The binder covered a broad patch of peptide deformylase from a Candidatus Dojkabacteria bacterium: a cleft lined with glycine-containing loops and histidines, an aromatic surface beside it, and acidic rims on either side. Every structure and binding effect described here was computed, not measured.

Target sequence: MVKEILQIGSDILTTKSEPVADINSEDTKALIRDMLDTCLDKKQGTAGLSAPQIGVLQRVCICRRTDLEDKNGEDTISDNELWEVMINPVITSKSDVQSVFWEGCLSIGVGDDQLFGPVYRPLDIEVEFTTPVGEQKTLEANGFFSHVIQHEIDHLDGVLFVTYISNPQNIWKNKELDKYLSTHGEFPPIA

Starting binder, a 65-residue minibinder with three helices: MKELRRKIYKTMNEYYEKNEVDDEEFLREMSRELVRLVEEYLKENGLDDGKLRKVIKYILSFMVF

Each variant was built on the working design, meaning the best so far. Changed residues are always the binder's, and the partners they touch are the target's.

## Variant 1: N13E, R28K, V64I

N13 hydrogen-bonded to the backbone of target T66, R28 grazed E186, and the tail's V64 lay against G104, C105, L106, Q114 and F116. In summary, the prediction was neutral, and the changes were dropped. E13 added contacts with D67, F144 and F145, K28 leaned on E186, and I64 kept valine's backbone bonds but lost Q114. The extra contacts brought no evident benefit.

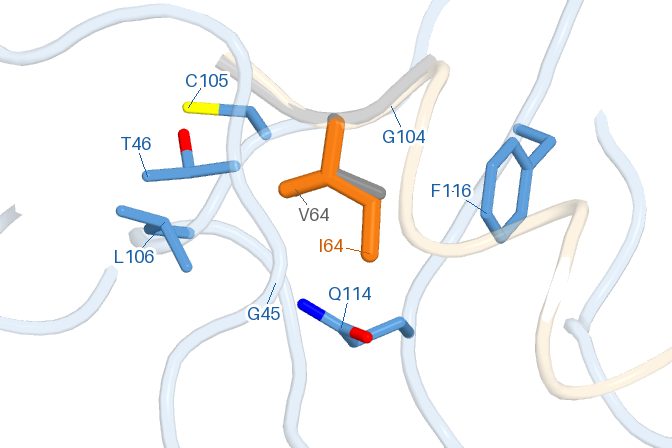
V64I near target C105, L106, Q114 and F116, with the old side chain gray, the new one orange and target residues blue. The close-ups each come from a single predicted structure, whose polar contacts are dashed; the text goes by what most predictions agree on, which may be fewer bonds.

## Variant 2: R5D, Y16K, S31A

On helix 1, R5 formed salt bridges with target E69 and D79, and Y16 covered L123, N142 and G143. Helix 2's S31 hydrogen-bonded to the F187 backbone. This variant was predicted to engage the target far less strongly than the working design. No reliable pose emerged, though aspartate facing an acidic rim is a plausible culprit.

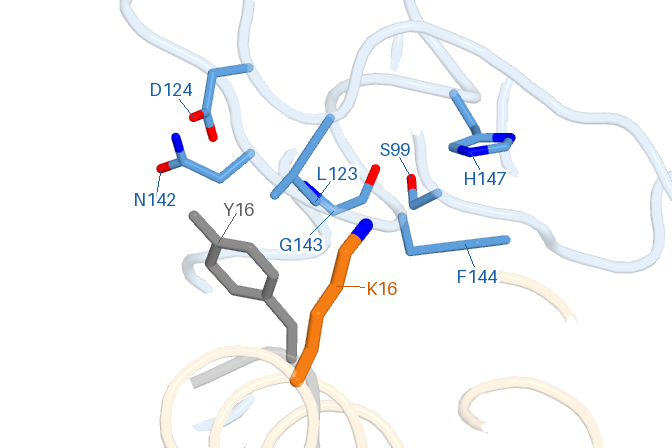
Y16K laid onto the earlier design's pose, near target L123, D124, N142 and G143.

## Variant 3: R53Y, M63S

On helix 3, R53 paired with target D178, while M63 nestled against F101, F144 and F187. The prediction marked this variant as sharply affinity-lowering. Y53 touched D178 without a salt bridge, and S63 made almost no contact. Serine was probably too small and polar for that aromatic surface, although neither change was isolated.

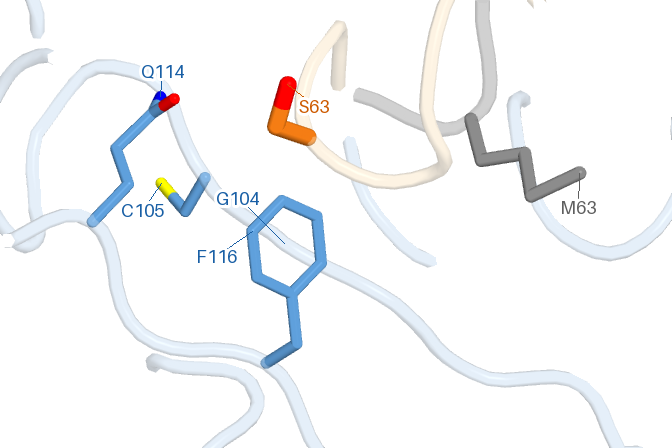
M63S, with the old binder laid onto the new pose, near target G104, C105, Q114 and F116.

## Variant 4: D22A, K57R

Loop residue D22 touched target S99 and hydrogen-bonded to the V100 backbone, while helix 3's K57 bridged D112 and D178. The new complex was predicted to bind more tightly, and this became the working design. A22 bonded backbone to backbone with V100, and R57 kept both salt bridges while adding a hydrogen bond to N174. Arginine's broader bonding reach, the loop's backbone pairing, or both may have helped.

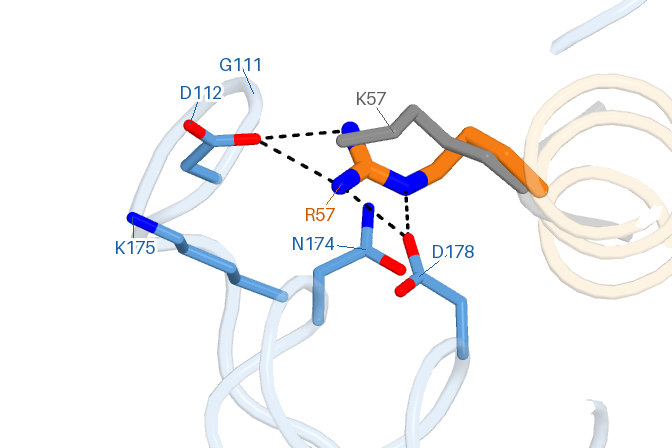
K57R among target D112, N174 and D178.

## Variant 5: Y16F, R53Q, F62W

Y16 rested on target F101, L123 and G143, R53 paired with D178, and F62, late in helix 3, skimmed A47 and F144. The computed verdict was neutral, so nothing was kept. F16 traded F101 for F144, Q53 hydrogen-bonded to D178, and W62 bonded to the Q44 backbone. These bonds may have offset the lost salt bridge.

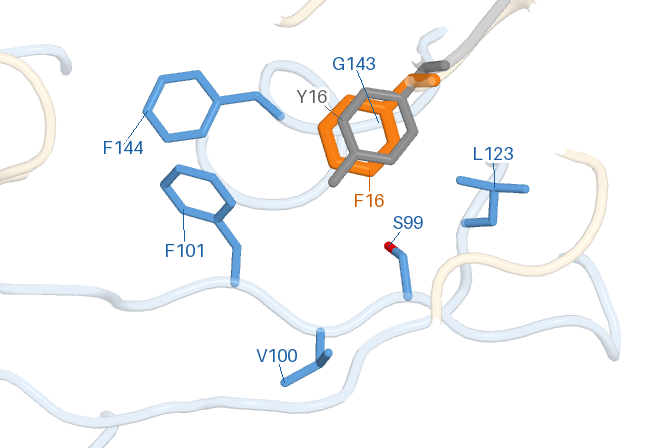
Y16F beside target F101, L123, G143 and F144.

## Variant 6: L27K, R32Y

On helix 2, L27 sat among target V100, F101, W102 and F187, and R32 paired with E186. The prediction amounted to a large setback. K27 retained only V100, Y32 shifted to G185, and binder A22 lost its backbone bond. Putting charge on a hydrophobic patch while removing a salt bridge was the likely problem.

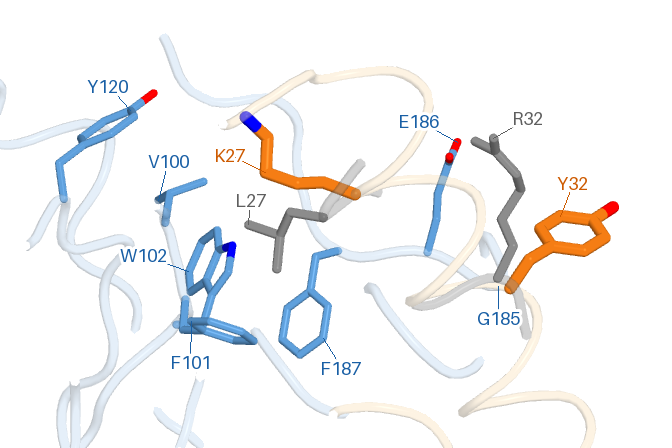
L27K and R32Y near target V100, F101, W102, E186 and F187.

## Variant 7: Y16F, F65M

Y16 lay on target F101, L123 and G143, and terminal F65 occupied the cleft against A47, G48, E103, F144, V148 and H151. In the model, this variant engaged the target about as strongly as the working design, which stayed. F16 added S99 and F144. M65 reached H147 but gave up A47, G48 and a backbone bond to L106. Flexible, nonpolar methionine apparently could stand in for the ring.

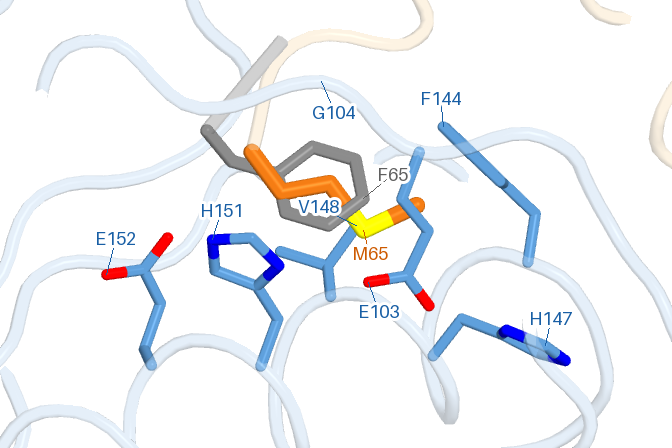
F65M among target E103, F144, H147, V148 and H151.

## Variant 8: R53Q, F62W, F65M

R53 held its salt bridge to target D178, F62 made only glancing contact, and F65 sat in the cleft. The combination was predicted to be affinity-enhancing and became the working design. Q53 hydrogen-bonded to D178, W62 bonded to the backbones of Q44 and A47, and M65 touched H147 while keeping backbone bonds to both G104 and L106. Unlike phenylalanine, tryptophan has a ring NH to donate, which may suit exposed backbone.

All three changes had appeared in neutral variants alongside Y16F. Either they worked best together, or Y16F had masked a benefit.

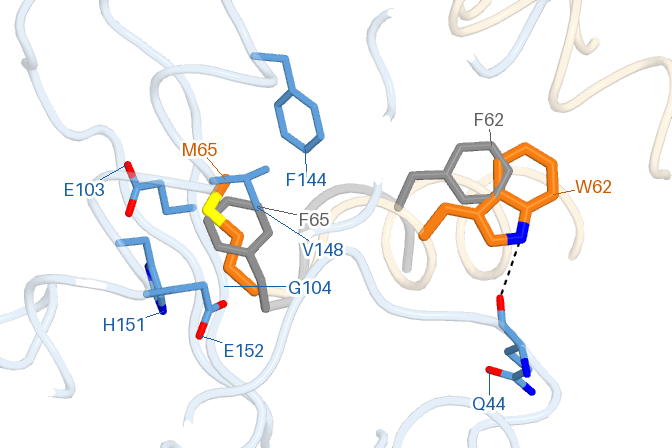
F65M and F62W near target Q44, E103, F144 and H151.

## Variant 9: M63V, V64T

M63 touched target F101 and F144, and V64 touched C105, L106, Q114 and F116. The modelled complex bound about as tightly as the working design and was not adopted. V63 kept both aromatic partners, unlike the earlier serine, suggesting that nonpolar character mattered more than length. T64 lost F116 but hydrogen-bonded to Q114.

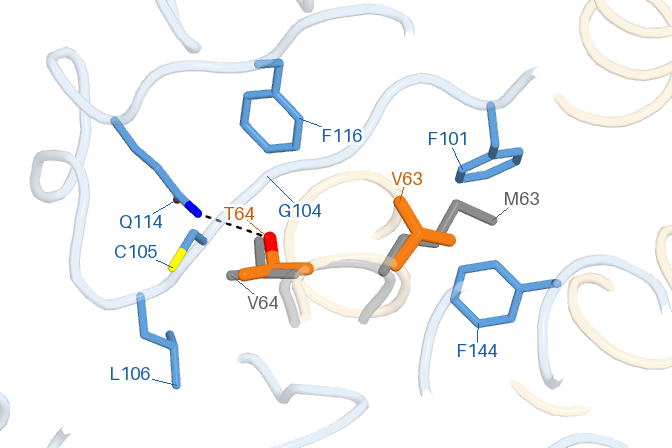
V64T and M63V near target F101, L106, Q114 and F144.

## Variant 10: Y16F, L34V, M63V

Y16 contacted target L123, G143 and F144, M63 contacted F101 and F144, and helix 2's L34 had no lasting partner. The computed verdict was a loss. F16 and V63 actually gained contacts and V34 still had none, so their own contacts don't explain it. Valine, smaller and less helix-friendly than leucine, may have unsettled the binder at position 34.

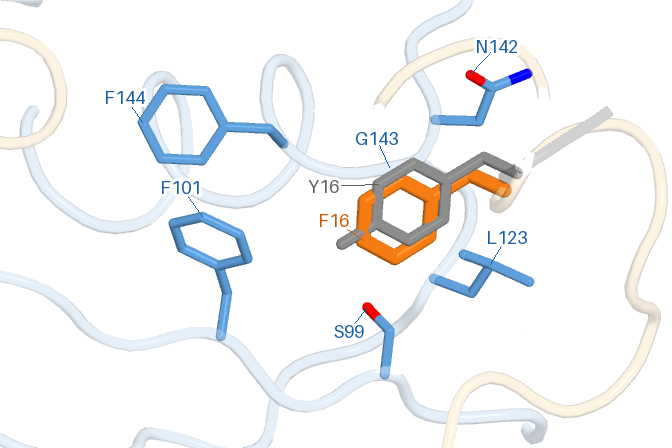
Y16F near target S99, F101, L123 and F144.

## Variant 11: Y9F, E24F, L27K

Helix 1's Y9 lay against target T66, E69 and F144, helix 2's E24 bonded to the I190 backbone, and L27 covered V100, F101 and F187. Overall, this was a predicted setback. F9 kept its partners, and F24 exchanged the hydrogen bond for contact with P188 and P189. K27 again held only V100, making lysine there the leading suspect.

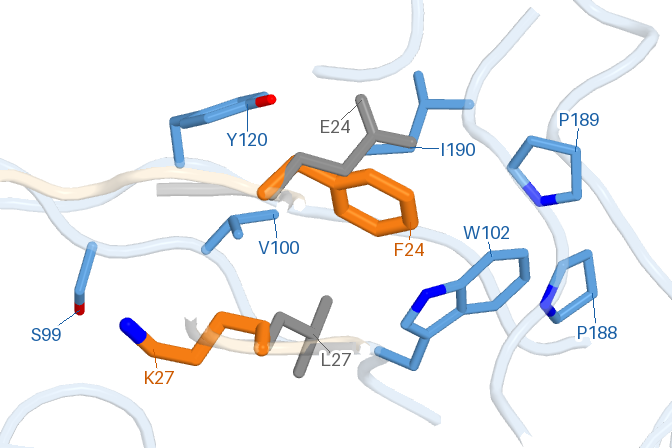
E24F and L27K near target V100, W102, P188, P189 and I190.

## Variant 12: A22G, R28E, I56V

A22 touched target S99, R28 now paired with E186, and helix 3's I56 met D178, L181 and S182. This variant was expected to engage the target less strongly than the working design. G22 kept its V100 bond but lost S99, E28 lost the salt bridge, and V56 lost S182. Thinner packing and repulsion from E186 could both have contributed.

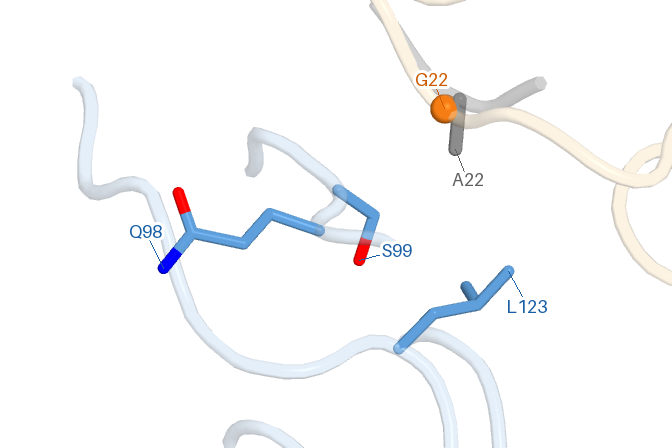
A22G beside target Q98, S99 and L123.

## Variant 13: Y9W, V64L

Y9 touched target T66, E69 and F144, and V64 lay against C105, L106, Q114 and F116. The prediction classed this variant as affinity-preserving, and it was set aside. W9 kept the same partners, while L64 swapped C105 for G104 and added a backbone bond to G48. Both sites seemed to have room for more bulk.

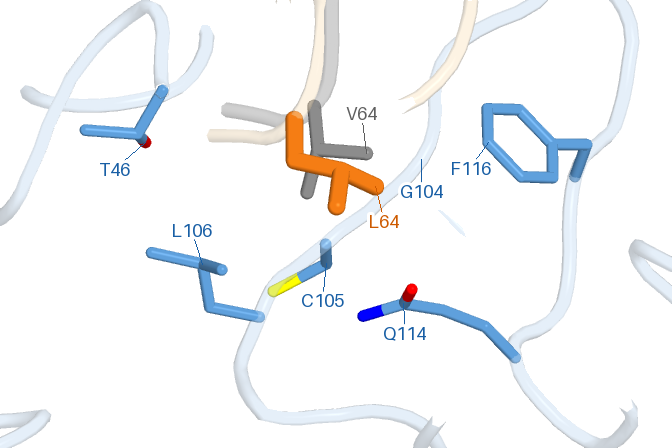
V64L near target T46, G104, L106, Q114 and F116.

## Variant 14: Y16F, D23N, R32A

Y16 rested on target L123, G143 and F144, loop residue D23 brushed V100, and R32 paired with E186. The complex was predicted to bind less tightly than the working design. F16 and N23 kept the same neighbors, but A32 scarcely reached the target. The missing salt bridge is the simplest explanation, though it was not tested alone.

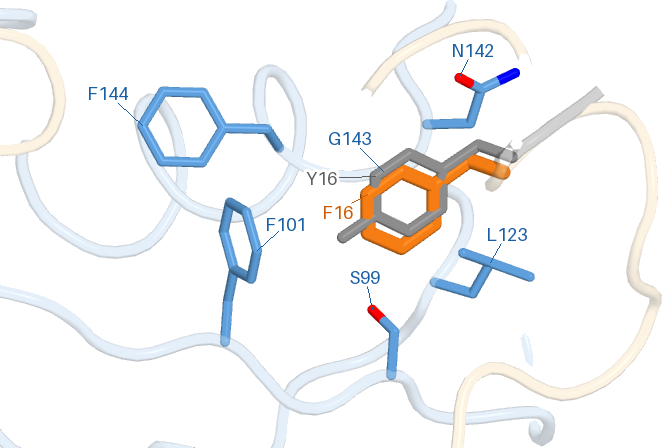
Y16F against target L123, G143 and F144.

## Variant 15: E20I, D23N, E24R

In the loop, E20 grazed target V97 and L123, and D23 grazed V100. Nearby, E24 bonded to the I190 backbone. The computed verdict was a heavy loss. I20 found no stable partner, while N23 and R24 preserved the old contacts, which explains little. Binder A22 did lose its V100 bond, so replacing three neighboring acids may have disturbed the loop.

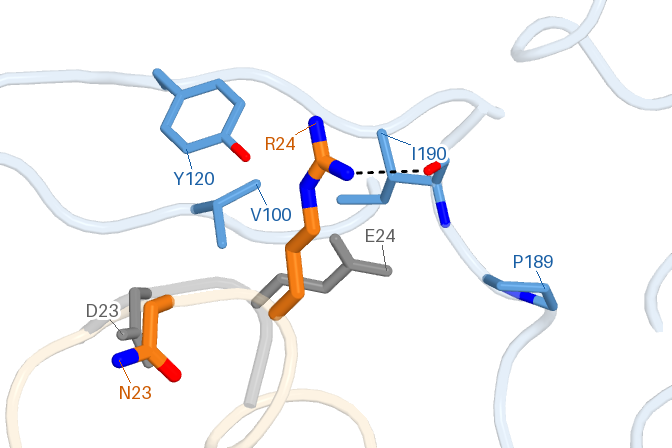
E24R and D23N near target V100, Y120, P189 and I190.

## Variant 16: E24R, S31K

E24 bonded to target I190, and S31 fitted against E186 and F187, hydrogen-bonding to the latter's backbone. In short, the model showed a large setback. R24 kept its hydrogen bond, K31 retained only a touch on F187, and binder A22 again lost its V100 bond. Lysine may be too long for this close approach, though E24R, shared with the previous variant, is also suspect.

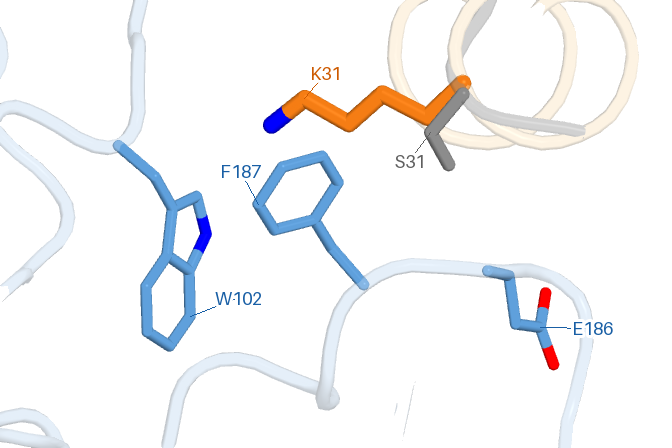
S31K beside target W102, E186 and F187.

## Variant 17: R5M, M30V

R5 formed a salt bridge with target E69, despite lying near R64, and helix 2's M30 rested on F101. This variant was predicted to engage the target less strongly than the working design. M5 only brushed E69, and V30 had no consistent partner. Losing the charge at one site and the reach at the other probably accounted for it.

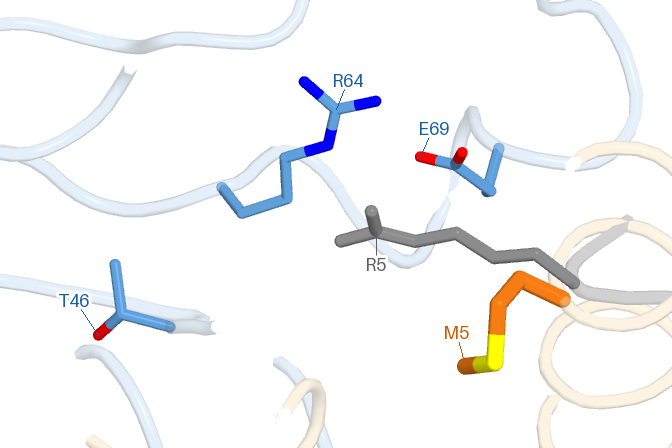
R5M near target T46, R64 and E69.

## The best design and its lessons

Variant 8 was the best overall, carrying D22A, R53Q, K57R, F62W and F65M, and was predicted to bind far better than the start.

Final sequence: MKELRRKIYKTMNEYYEKNEVADEEFLREMSRELVRLVEEYLKENGLDDGKLQKVIRYILSWMVM

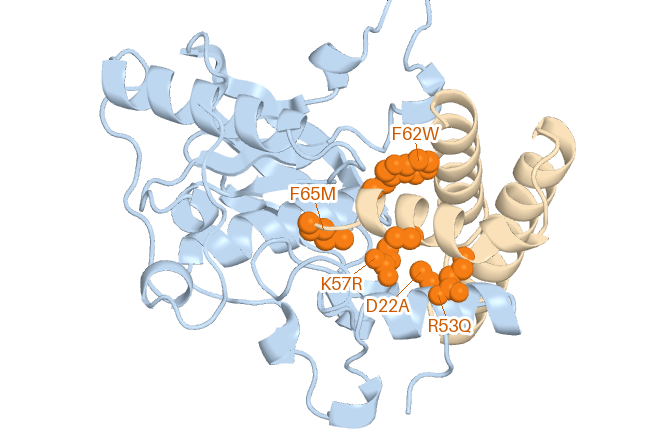
The whole final complex, with the target pale blue, the binder pale orange and side chains that differ from the start as orange spheres.

Because changes always came in groups, preferences at single positions are inferences. The predictions favor a binder whose C-terminal end pairs with the target's backbone in the cleft, with tryptophan at binder position 62 and methionine at 65. They favor nonpolar side chains at binder positions 27, 30 and 63 over the aromatic surface around target F101. On the acidic rims, they favor binder arginines at 5, 28, 32 and 57, facing target E69, E186, D112 and D178, although glutamine sufficed at 53.

Elsewhere on the binder, position 9 tolerated tryptophan and position 64 tolerated isoleucine, leucine or threonine, while Y16, A22, E24, S31, L34 and I56 look best left alone. The predictions argue against lysine at 27 or 31, serine at 63, acids facing the acidic rims, and stripping the negative charge from positions 20 to 24.